Student: The target is a HEAT repeat domain-containing protein from Bacteroidota, and the binder is a nanobody.

Target sequence: MDLRERLSDRIHIEDIHEILRYVQGSQKRKSELYGLIFDPDETIGYQALWACSHFSADENKWLYDKQDELINEILVCKHPGKRRLLLNLLLRQPQANPPRVDFLNFCLDRMLSAKELPGVQTLCMKLGYELCRPIPELLQEYKTLLDLAEPDLLQISLRTVRKNILKKIR

Starting design: QLQLVESGGGLVQAGGSLRLSCTASGSVRAMGWFRQGPGKEREFVASIYSFTDETYYADSVKGRFTISRDNAKNTLYLQMNSLKSEDTAVYYCAASRRSFVGRRFPHWGKGTRVTVSS

A model of the two together, with the target as the first chain:
């Protein structure tokens, strides 16, 4: 299978399943698919990322040592759909302890930003919790940020995520 | 109420070294150095955080400047080596009681002047 050629055209869920079968159990093929996330062609990059987002729990472990590259792409990415998929992919990973300061600040800045779509805000809020929870001083600062947010100014999905996280911290 | 007092500025020849200090009057979780050269906007130089050993630098100073902190003395340092004329600036200490500041710190010192002569 020529992955780059395949990802150049619009793909559907059946194409994703075929691509996943093709890369399963092969580090070489997984590396080829992963590298296409960073392709200069935005269609190829987005669709490669979309395929990676469907990795099984076991295949997803292969991504665990790619976190720095994925974070670097999140920090510079201008495409909201790609950013949402990257954040979702990161949420499926164990987080670094201590967290990267730049990624932590990104998540906390964007989780309450009205400029971001609700999907990005909720993922940033969930990641903010996972990044802060291992370090008591960070977790207390995170709780303060959530407590000070006015719930009636939040989108409904974000308000639900906030409430659920605050229950876990109590 | 949090006060930051810088020291260590002065006149130095190109290729030389200086060490800046900044003492905070209270507990802080993030600290950094900024500078403003003649006719330029204030720019980030380096930062350090209490929860990690990672340090952060502007590209223009990487490999030449080292930020460090003495927690017992509540003091921030900037070791500046291989100084160039473009490093001439007023250097400001900045700090926050919170870890989550990005590069927008709420507390600032008055600055210390560094002049690098050719």
């Amino acid at each position: 299978m020529d992955l780059r050629e395949r990802l150049s055209d619009r793909i559907h869920i059946e194409d994703i399943h075929e691509i996943l079968r093709y890369v399963q159990g092969s580090q070489k093929r997984k590396s080829e698919l992963y590298g296409l996330i960073f392709d200069p062609d935005e269609t190829i990059g987005y669709q490669a990322l979309w395929a990676c987002s469907h990795f099984s729990a076991d295949e997803n472990k292969w991504l665990y040592d790619k976190q720095d590259e994925l974070i670097n792409e999140i920090l510079v990415c201008k495409h909201p759909g790609k950013r949402r998929l990257l954040l979702n992919l990161l949420l499926r990973q164990p987080q670094a302890n201590p967290p990267r300061v730049d990624f932590l600040n990104f998540c906390l800045d964007r989780m309450l930003s009205a400029k971001e779509l609700p999907g990005v805000q909720t993922l940033c809020m969930k990641l903010g919790y996972e990044l802060c929870r291992p370090i008591p001083e960070l977790l207390q600062e995170y709780k303060t940020l959530l407590d000070l947010a006015e719930p009636d100014l939040l989108q409904i999905s974000l308000r639900t995520v906030r409430k659920n996280i605050l229950k876990k911290i109590r | 109420q949090l006060q930051l007092v810088e020291s260590g500025g002065g006149l130095v020849q190109a290729g030389g070294s200086l060490r800046l200090s900044c003492t905070a009057s209270g507990s802080v979780r993030a600290m950094g150095w900024f500078r403003q050269g003649p006719g330029k906007e204030r720019e980030f130089v380096a930062s350090i955080y209490s929860f990690t050993d990672e340090t952060y630098y502007a590209d223009s100073v990487k490999g030449r400047f080292t930020i460090s902190r003495d927690n017992a003395k509540n003091t921030l340092y900037l070791q500046m080596n291989s100084l160039k004329s473009e490093d001439t600036a007023v250097y400001y200490c900045a700090a926050s009681r919170r870890s989550f500041v990005g590069r927008r710190f709420p507390h600032w010192g008055k600055g210390t002047r560094v002049t690098v002569s050719s």

How does this design sit on the target?

Tutor: The structures and the changes in binding all come from computation, with nothing measured in a lab. Numbering runs sequentially along each chain, without an antibody scheme.

In the binder's CDR2 loop, F51 rests on a nonpolar patch formed by target P99, V101, L104, I135 and L138, while T52 meets target P98. Binder Y49 and Y56 lie against target V101, and Y56 hydrogen-bonds to its backbone. In CDR3, F100 settles among target L104, L108, C132, L138, E141, Y142 and L145. Target E141 also takes hydrogen bonds from binder S99 and a salt bridge from R29 in CDR1.

Student: What does the binder mutation R29→K do?

Tutor: Predicted binding is essentially unchanged, so the starting design remains the incumbent. Lysine keeps the salt bridge to target E141 and adds one to E137. Either positive side chain seems to suit these helical glutamates, and the extra pairing brings no clear gain.

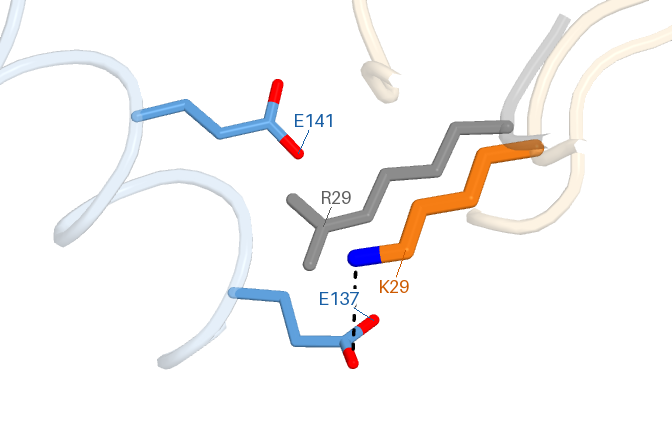
R29→K beside target E137 and E141, with the old side chain gray, the new one orange and target residues blue. Dashes in these pictures mark polar contacts in a single prediction; some don't hold up in repeat predictions, and the text doesn't count them.

Student: How about G102→L, in CDR3?

Tutor: This mutant is predicted to bind better and becomes the incumbent. Glycine only grazes target N105, while leucine brushes target V101, D102 and N105. The backbone of binder V101 gains a hydrogen bond to target N105, though binder Y56 loses its bond to the target backbone. With such light contacts, leucine may help partly by making the loop less flexible.

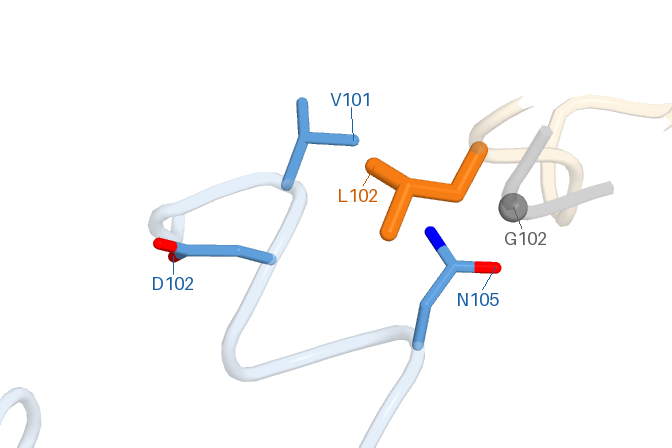
G102→L with target V101, D102 and N105.

Student: And S99→T, in the same loop?

Tutor: Predicted binding is sharply reduced. Serine holds target E141 through both its backbone and its hydroxyl, whereas the threonine mutant cannot be placed reliably on the target. Threonine retains a hydroxyl, so I suspect there is too little room for its added methyl group.

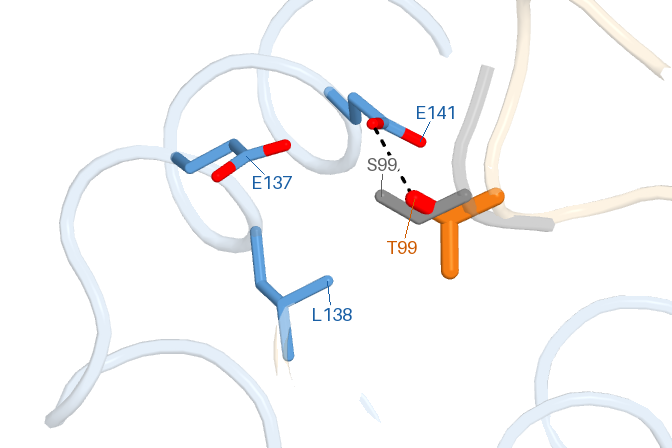
S99→T with target E137, L138 and E141.

Student: What happens with L102→S?

Tutor: The calculation strongly disfavors it, and leucine stays. Serine trades the light contacts with target V101, D102 and N105 for a hydrogen bond to D109, and binder Y56 regains its bond to the target backbone. Polar groups must give up water to pair with each other, which may be why these bonds fail to make up for a nonpolar side chain.

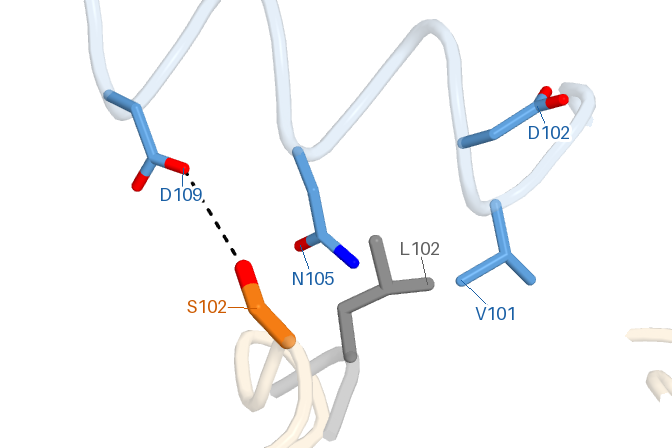
L102→S with target V101, D102, N105 and D109.

Student: What about its neighbor, with R103→G?

Tutor: Predicted binding is improved, and the mutation joins L102 in the incumbent. Arginine has no consistent partner on the target, and glycine only skims target D109. Elsewhere, binder L102 now leans on target L108, binder F51 reaches target P98, and binder Y49 hydrogen-bonds to target N105. Binder F100 loses contact with target L104, C132 and Y142. Removing a bulky side chain perhaps lets the loop settle differently.

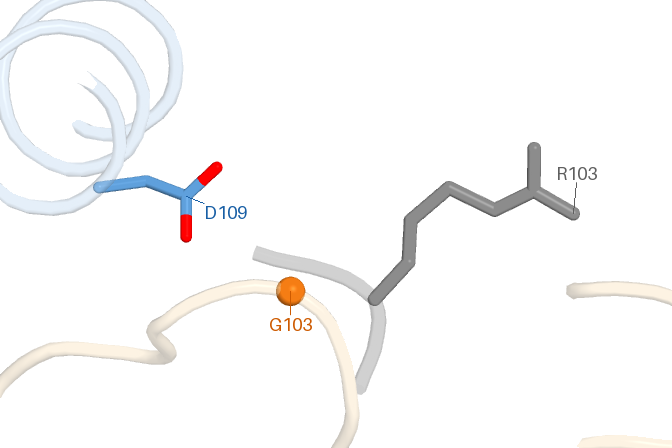
R103→G near target D109, with the old binder laid onto the new pose.

Student: Over in CDR2, how does Y49→F fare?

Tutor: It is predicted to bind worse. The ring still lies against target V101, but without the hydroxyl the hydrogen bond to target N105 disappears. Binder F51 also leaves target P98, while binder R29 gains contact with target E137. Phenylalanine may simply give up a polar interaction while offering no extra surface in return.

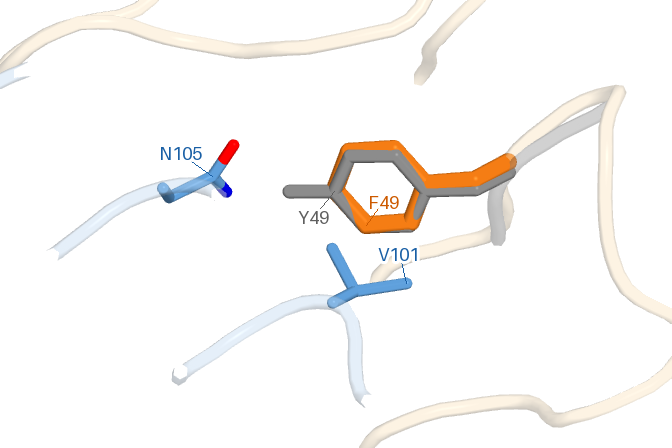
Y49→F with target V101 and N105.

Student: And Y49→W?

Tutor: Tryptophan is favored by the calculation, so the incumbent now carries W49, L102 and G103. Like phenylalanine, it keeps the contact with target V101 and loses the bond to N105, and binder F51 again leaves target P98. The contacts therefore don't explain the opposite outcomes. The hydrogen bond is evidently dispensable, perhaps because the larger ring covers the valine better.

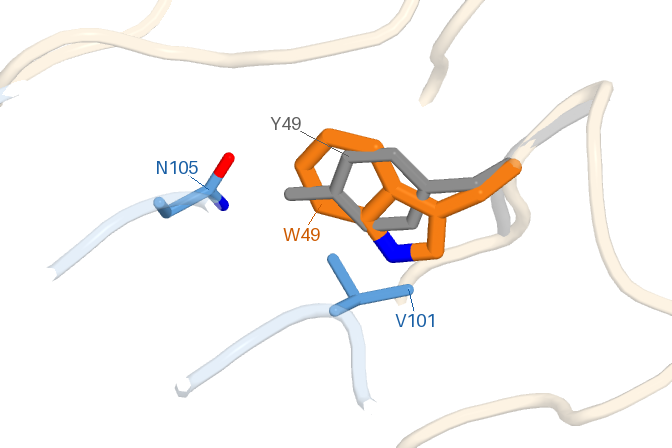
Y49→W with target V101 and N105.

Student: Back in CDR3, what does R98→L do?

Tutor: It is predicted to destabilize the complex severely. Arginine makes only glancing contact with target E141 and L145, yet the leucine mutant has no dependable binding position. So little contact hardly accounts for the loss, though arginine might supply useful charge near the glutamate or support the loop's shape.

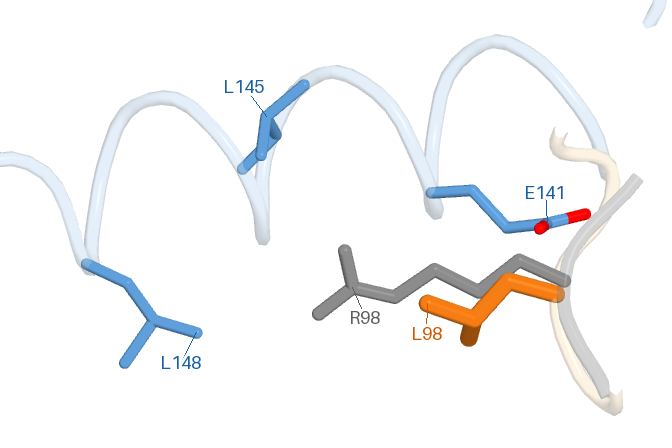
R98→L with target E141, L145 and L148, the mutant laid onto the earlier design's pose.

Student: What about V101→Q on the binder?

Tutor: This mutant is predicted to bind far worse. Valine's backbone hydrogen-bonds to target N105, and with glutamine the arrangement of the complex becomes uncertain. Glutamine has the same backbone groups, so the compact, branched valine may matter for holding them in position.

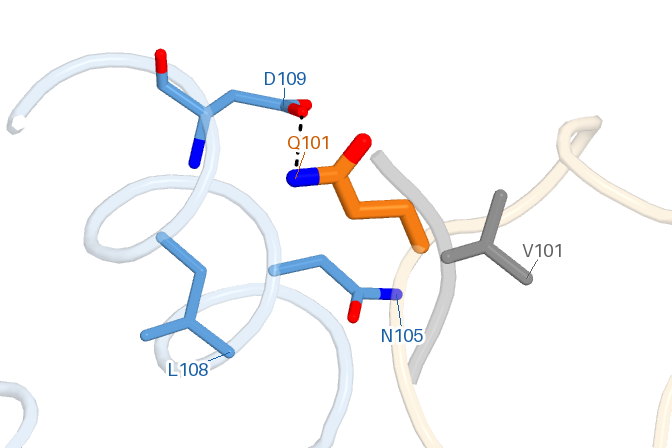
Binder V101→Q with target N105, L108 and D109.

Student: How does L102→M compare with the incumbent?

Tutor: Predicted binding is about the same, and leucine is kept. Leucine lies against target L108 and L145, and methionine reaches both, along with D109. These side chains are nonpolar and similar in size, which plausibly lets either cover the target's helical leucines.

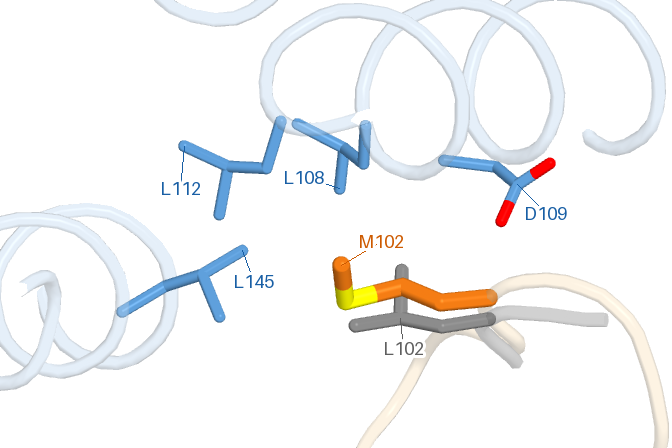
L102→M with target L108, D109, L112 and L145.

Student: What comes of F51→L?

Tutor: Predicted binding is reduced. Phenylalanine spans target P99, V101, L104, I135 and L138, while leucine retains only I135 and L138. A new salt bridge from binder R29 to target E137 and a hydrogen bond from binder E54 to the backbone of target V101 do not compensate. The patch appears to need the breadth of the aromatic ring.

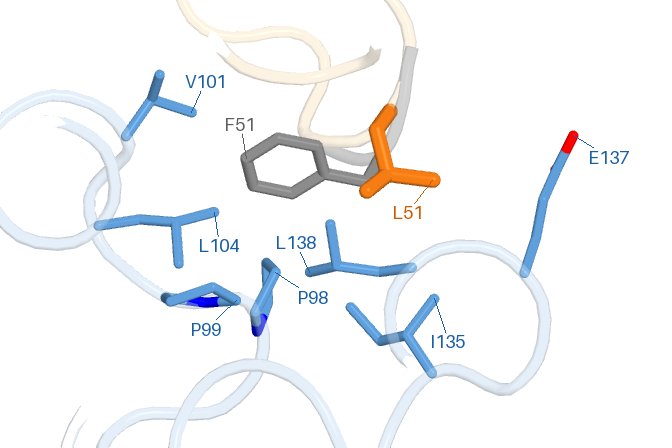
F51→L with target P98, P99, V101, L104, I135, E137 and L138.

Student: What does R29→K do in the present incumbent?

Tutor: Again the calculation has no real preference, so arginine stays. As before, arginine pairs with target E141, and lysine with both E137 and E141. The mutations in the other loops seem to leave this exchange of positive residues just as tolerable.

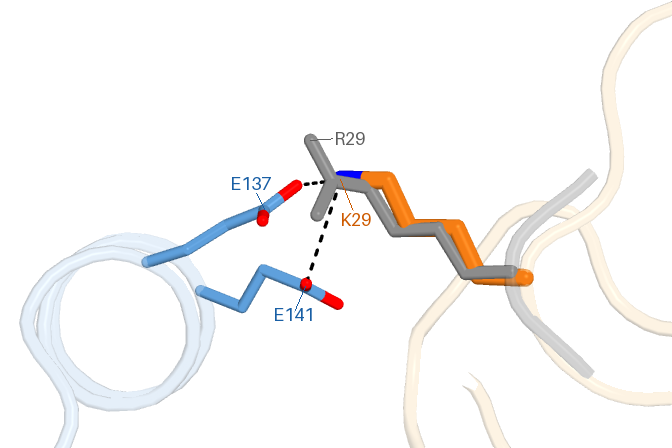
R29→K with target E137 and E141.

Student: And S99→K?

Tutor: It is heavily disfavored by the calculation. In place of serine's hydrogen bonds to target E141, there is no trustworthy interface to inspect. A positive charge beside a glutamate sounds attractive, but this result and the threonine one together suggest that small size and precise geometry matter more here.

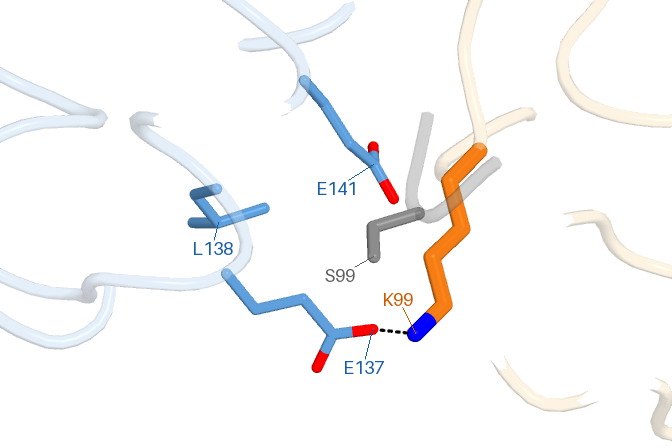
S99→K with target E137, L138 and E141.

Student: How does the binder respond to V101→L?

Tutor: It is predicted to bind worse. Leucine preserves the backbone hydrogen bond to target N105 and also presses against that residue. Target E137 even gains a salt bridge from binder R29 and a hydrogen bond from binder S50. These gains leave the loss unexplained, though valine's branching close to the backbone may suit the loop better.

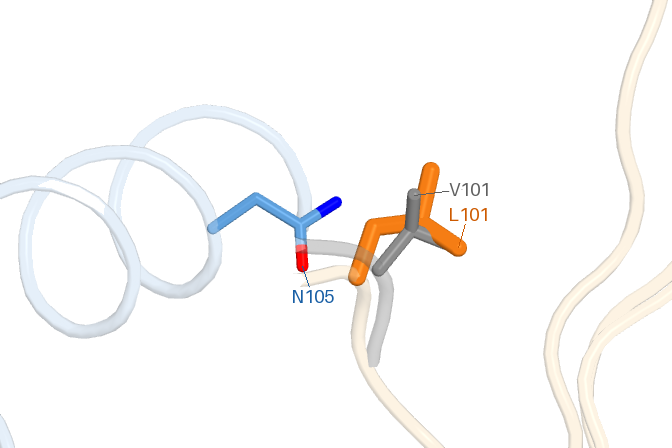
Binder V101→L with target N105.

Student: What about L102→K?

Tutor: Predicted binding is greatly reduced. Leucine's contacts with target L108 and L145 vanish, lysine finds no lasting partner, and binder Y56 loses its hydrogen bond to the backbone of target V101. A charged group is probably a poor match for that nonpolar surface, even with acidic residues nearby.

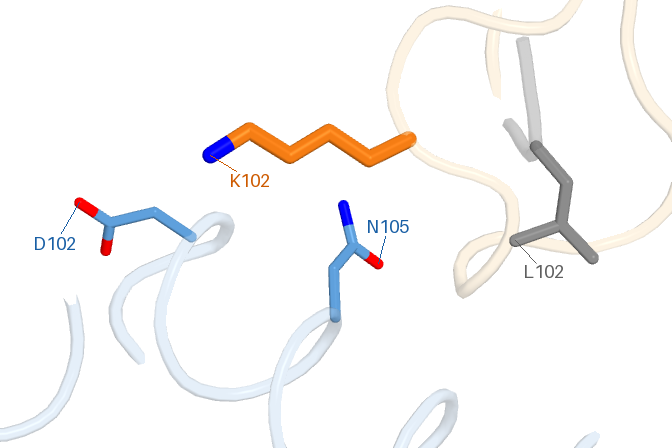
L102→K with target D102 and N105, the old binder laid onto the new pose.

Student: And L102→N?

Tutor: That mutation is predicted to destabilize the complex. Where leucine nestles against target L108 and L145, asparagine only brushes L108 and D109. Its shape roughly resembles leucine's, but its amide is polar, which supports the inference that this position needs hydrophobic bulk.

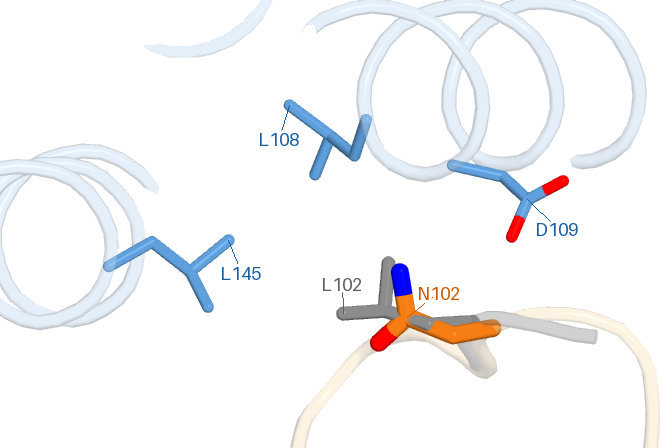
L102→N with target L108, D109 and L145.

Student: What is the effect of binder V101→Y?

Tutor: The mutant is predicted to bind much worse. The incumbent has the backbone hydrogen bond to target N105, while tyrosine yields no convincing docked arrangement. Glutamine, leucine and tyrosine differ in chemistry, but all are larger than valine and lack its branching next to the backbone, so size or shape is the likely constraint.

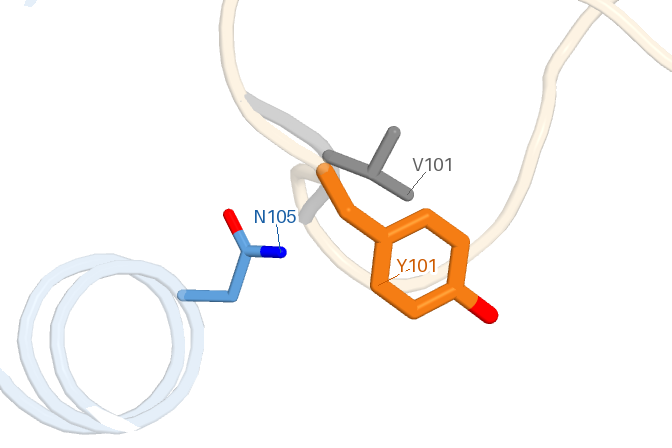
Binder V101→Y with target N105.

Student: How about W49→Q?

Tutor: Predicted binding is reduced by a wide margin. Tryptophan rests against target V101, and with glutamine the binder's placement is too uncertain to assign contacts. A flexible polar side chain presumably cannot replace a broad ring over that nonpolar residue.

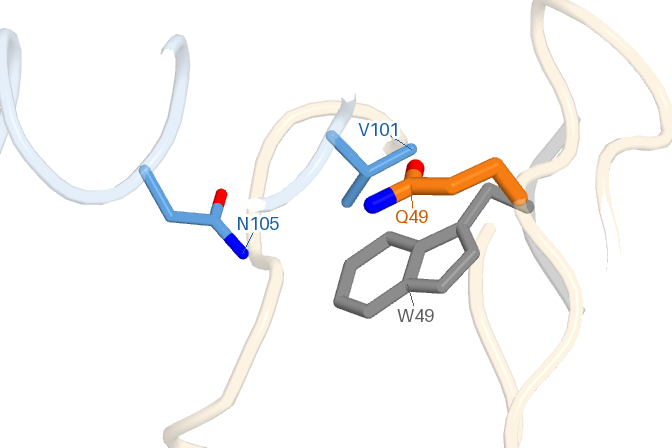
W49→Q with target V101 and N105, the mutant laid onto the earlier design's pose.

Student: Which design ranks best overall?

Tutor: The incumbent carrying Y49→W, G102→L and R103→G. It is predicted to bind far better than the starting design, and its interface is modelled with confidence.

Its sequence is: QLQLVESGGGLVQAGGSLRLSCTASGSVRAMGWFRQGPGKEREFVASIWSFTDETYYADSVKGRFTISRDNAKNTLYLQMNSLKSEDTAVYYCAASRRSFVLGRFPHWGKGTRVTVSS

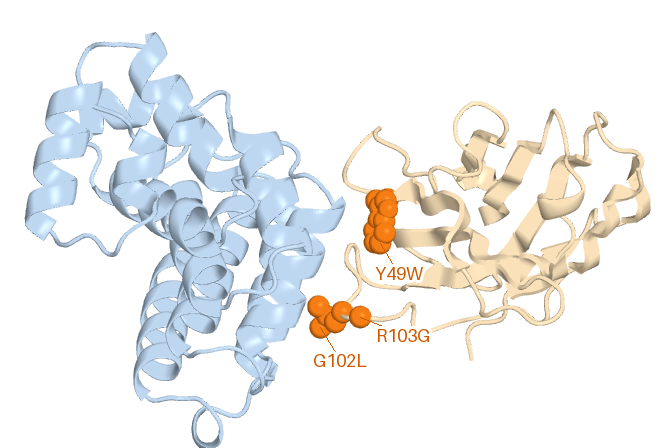
The whole final complex, with the target pale blue, the binder pale orange and the side chains that differ from the start as orange spheres.

Student: So what does this target want from a binder?

Tutor: The predictions favor well-fitted cover for its nonpolar surfaces. In CDR2, that means an aromatic F51 across the patch around target L104, I135 and L138, and a large ring at binder position 49 against target V101, with tryptophan the best of those tried. In CDR3, it means leucine or methionine at 102, joining F100 against target L108 and L145. Binder F100, T52 and Y56 all contact the target, but no mutant tests their importance.

For the polar contacts, the predictions favor a small serine at binder position 99 to hold target E141, with either arginine or lysine at 29 supplying a salt bridge. They also favor valine at binder position 101, whose backbone bonds to target N105, along with arginine at 98 and glycine at 103, possibly for the loop's shape.

They disfavor enlarging binder residues 99 or 101, putting polar or charged side chains at 102, removing the rings at 49 or 51, and replacing R98 with leucine. An added hydrogen bond or salt bridge is not enough to improve predicted binding when it comes at the expense of that fit.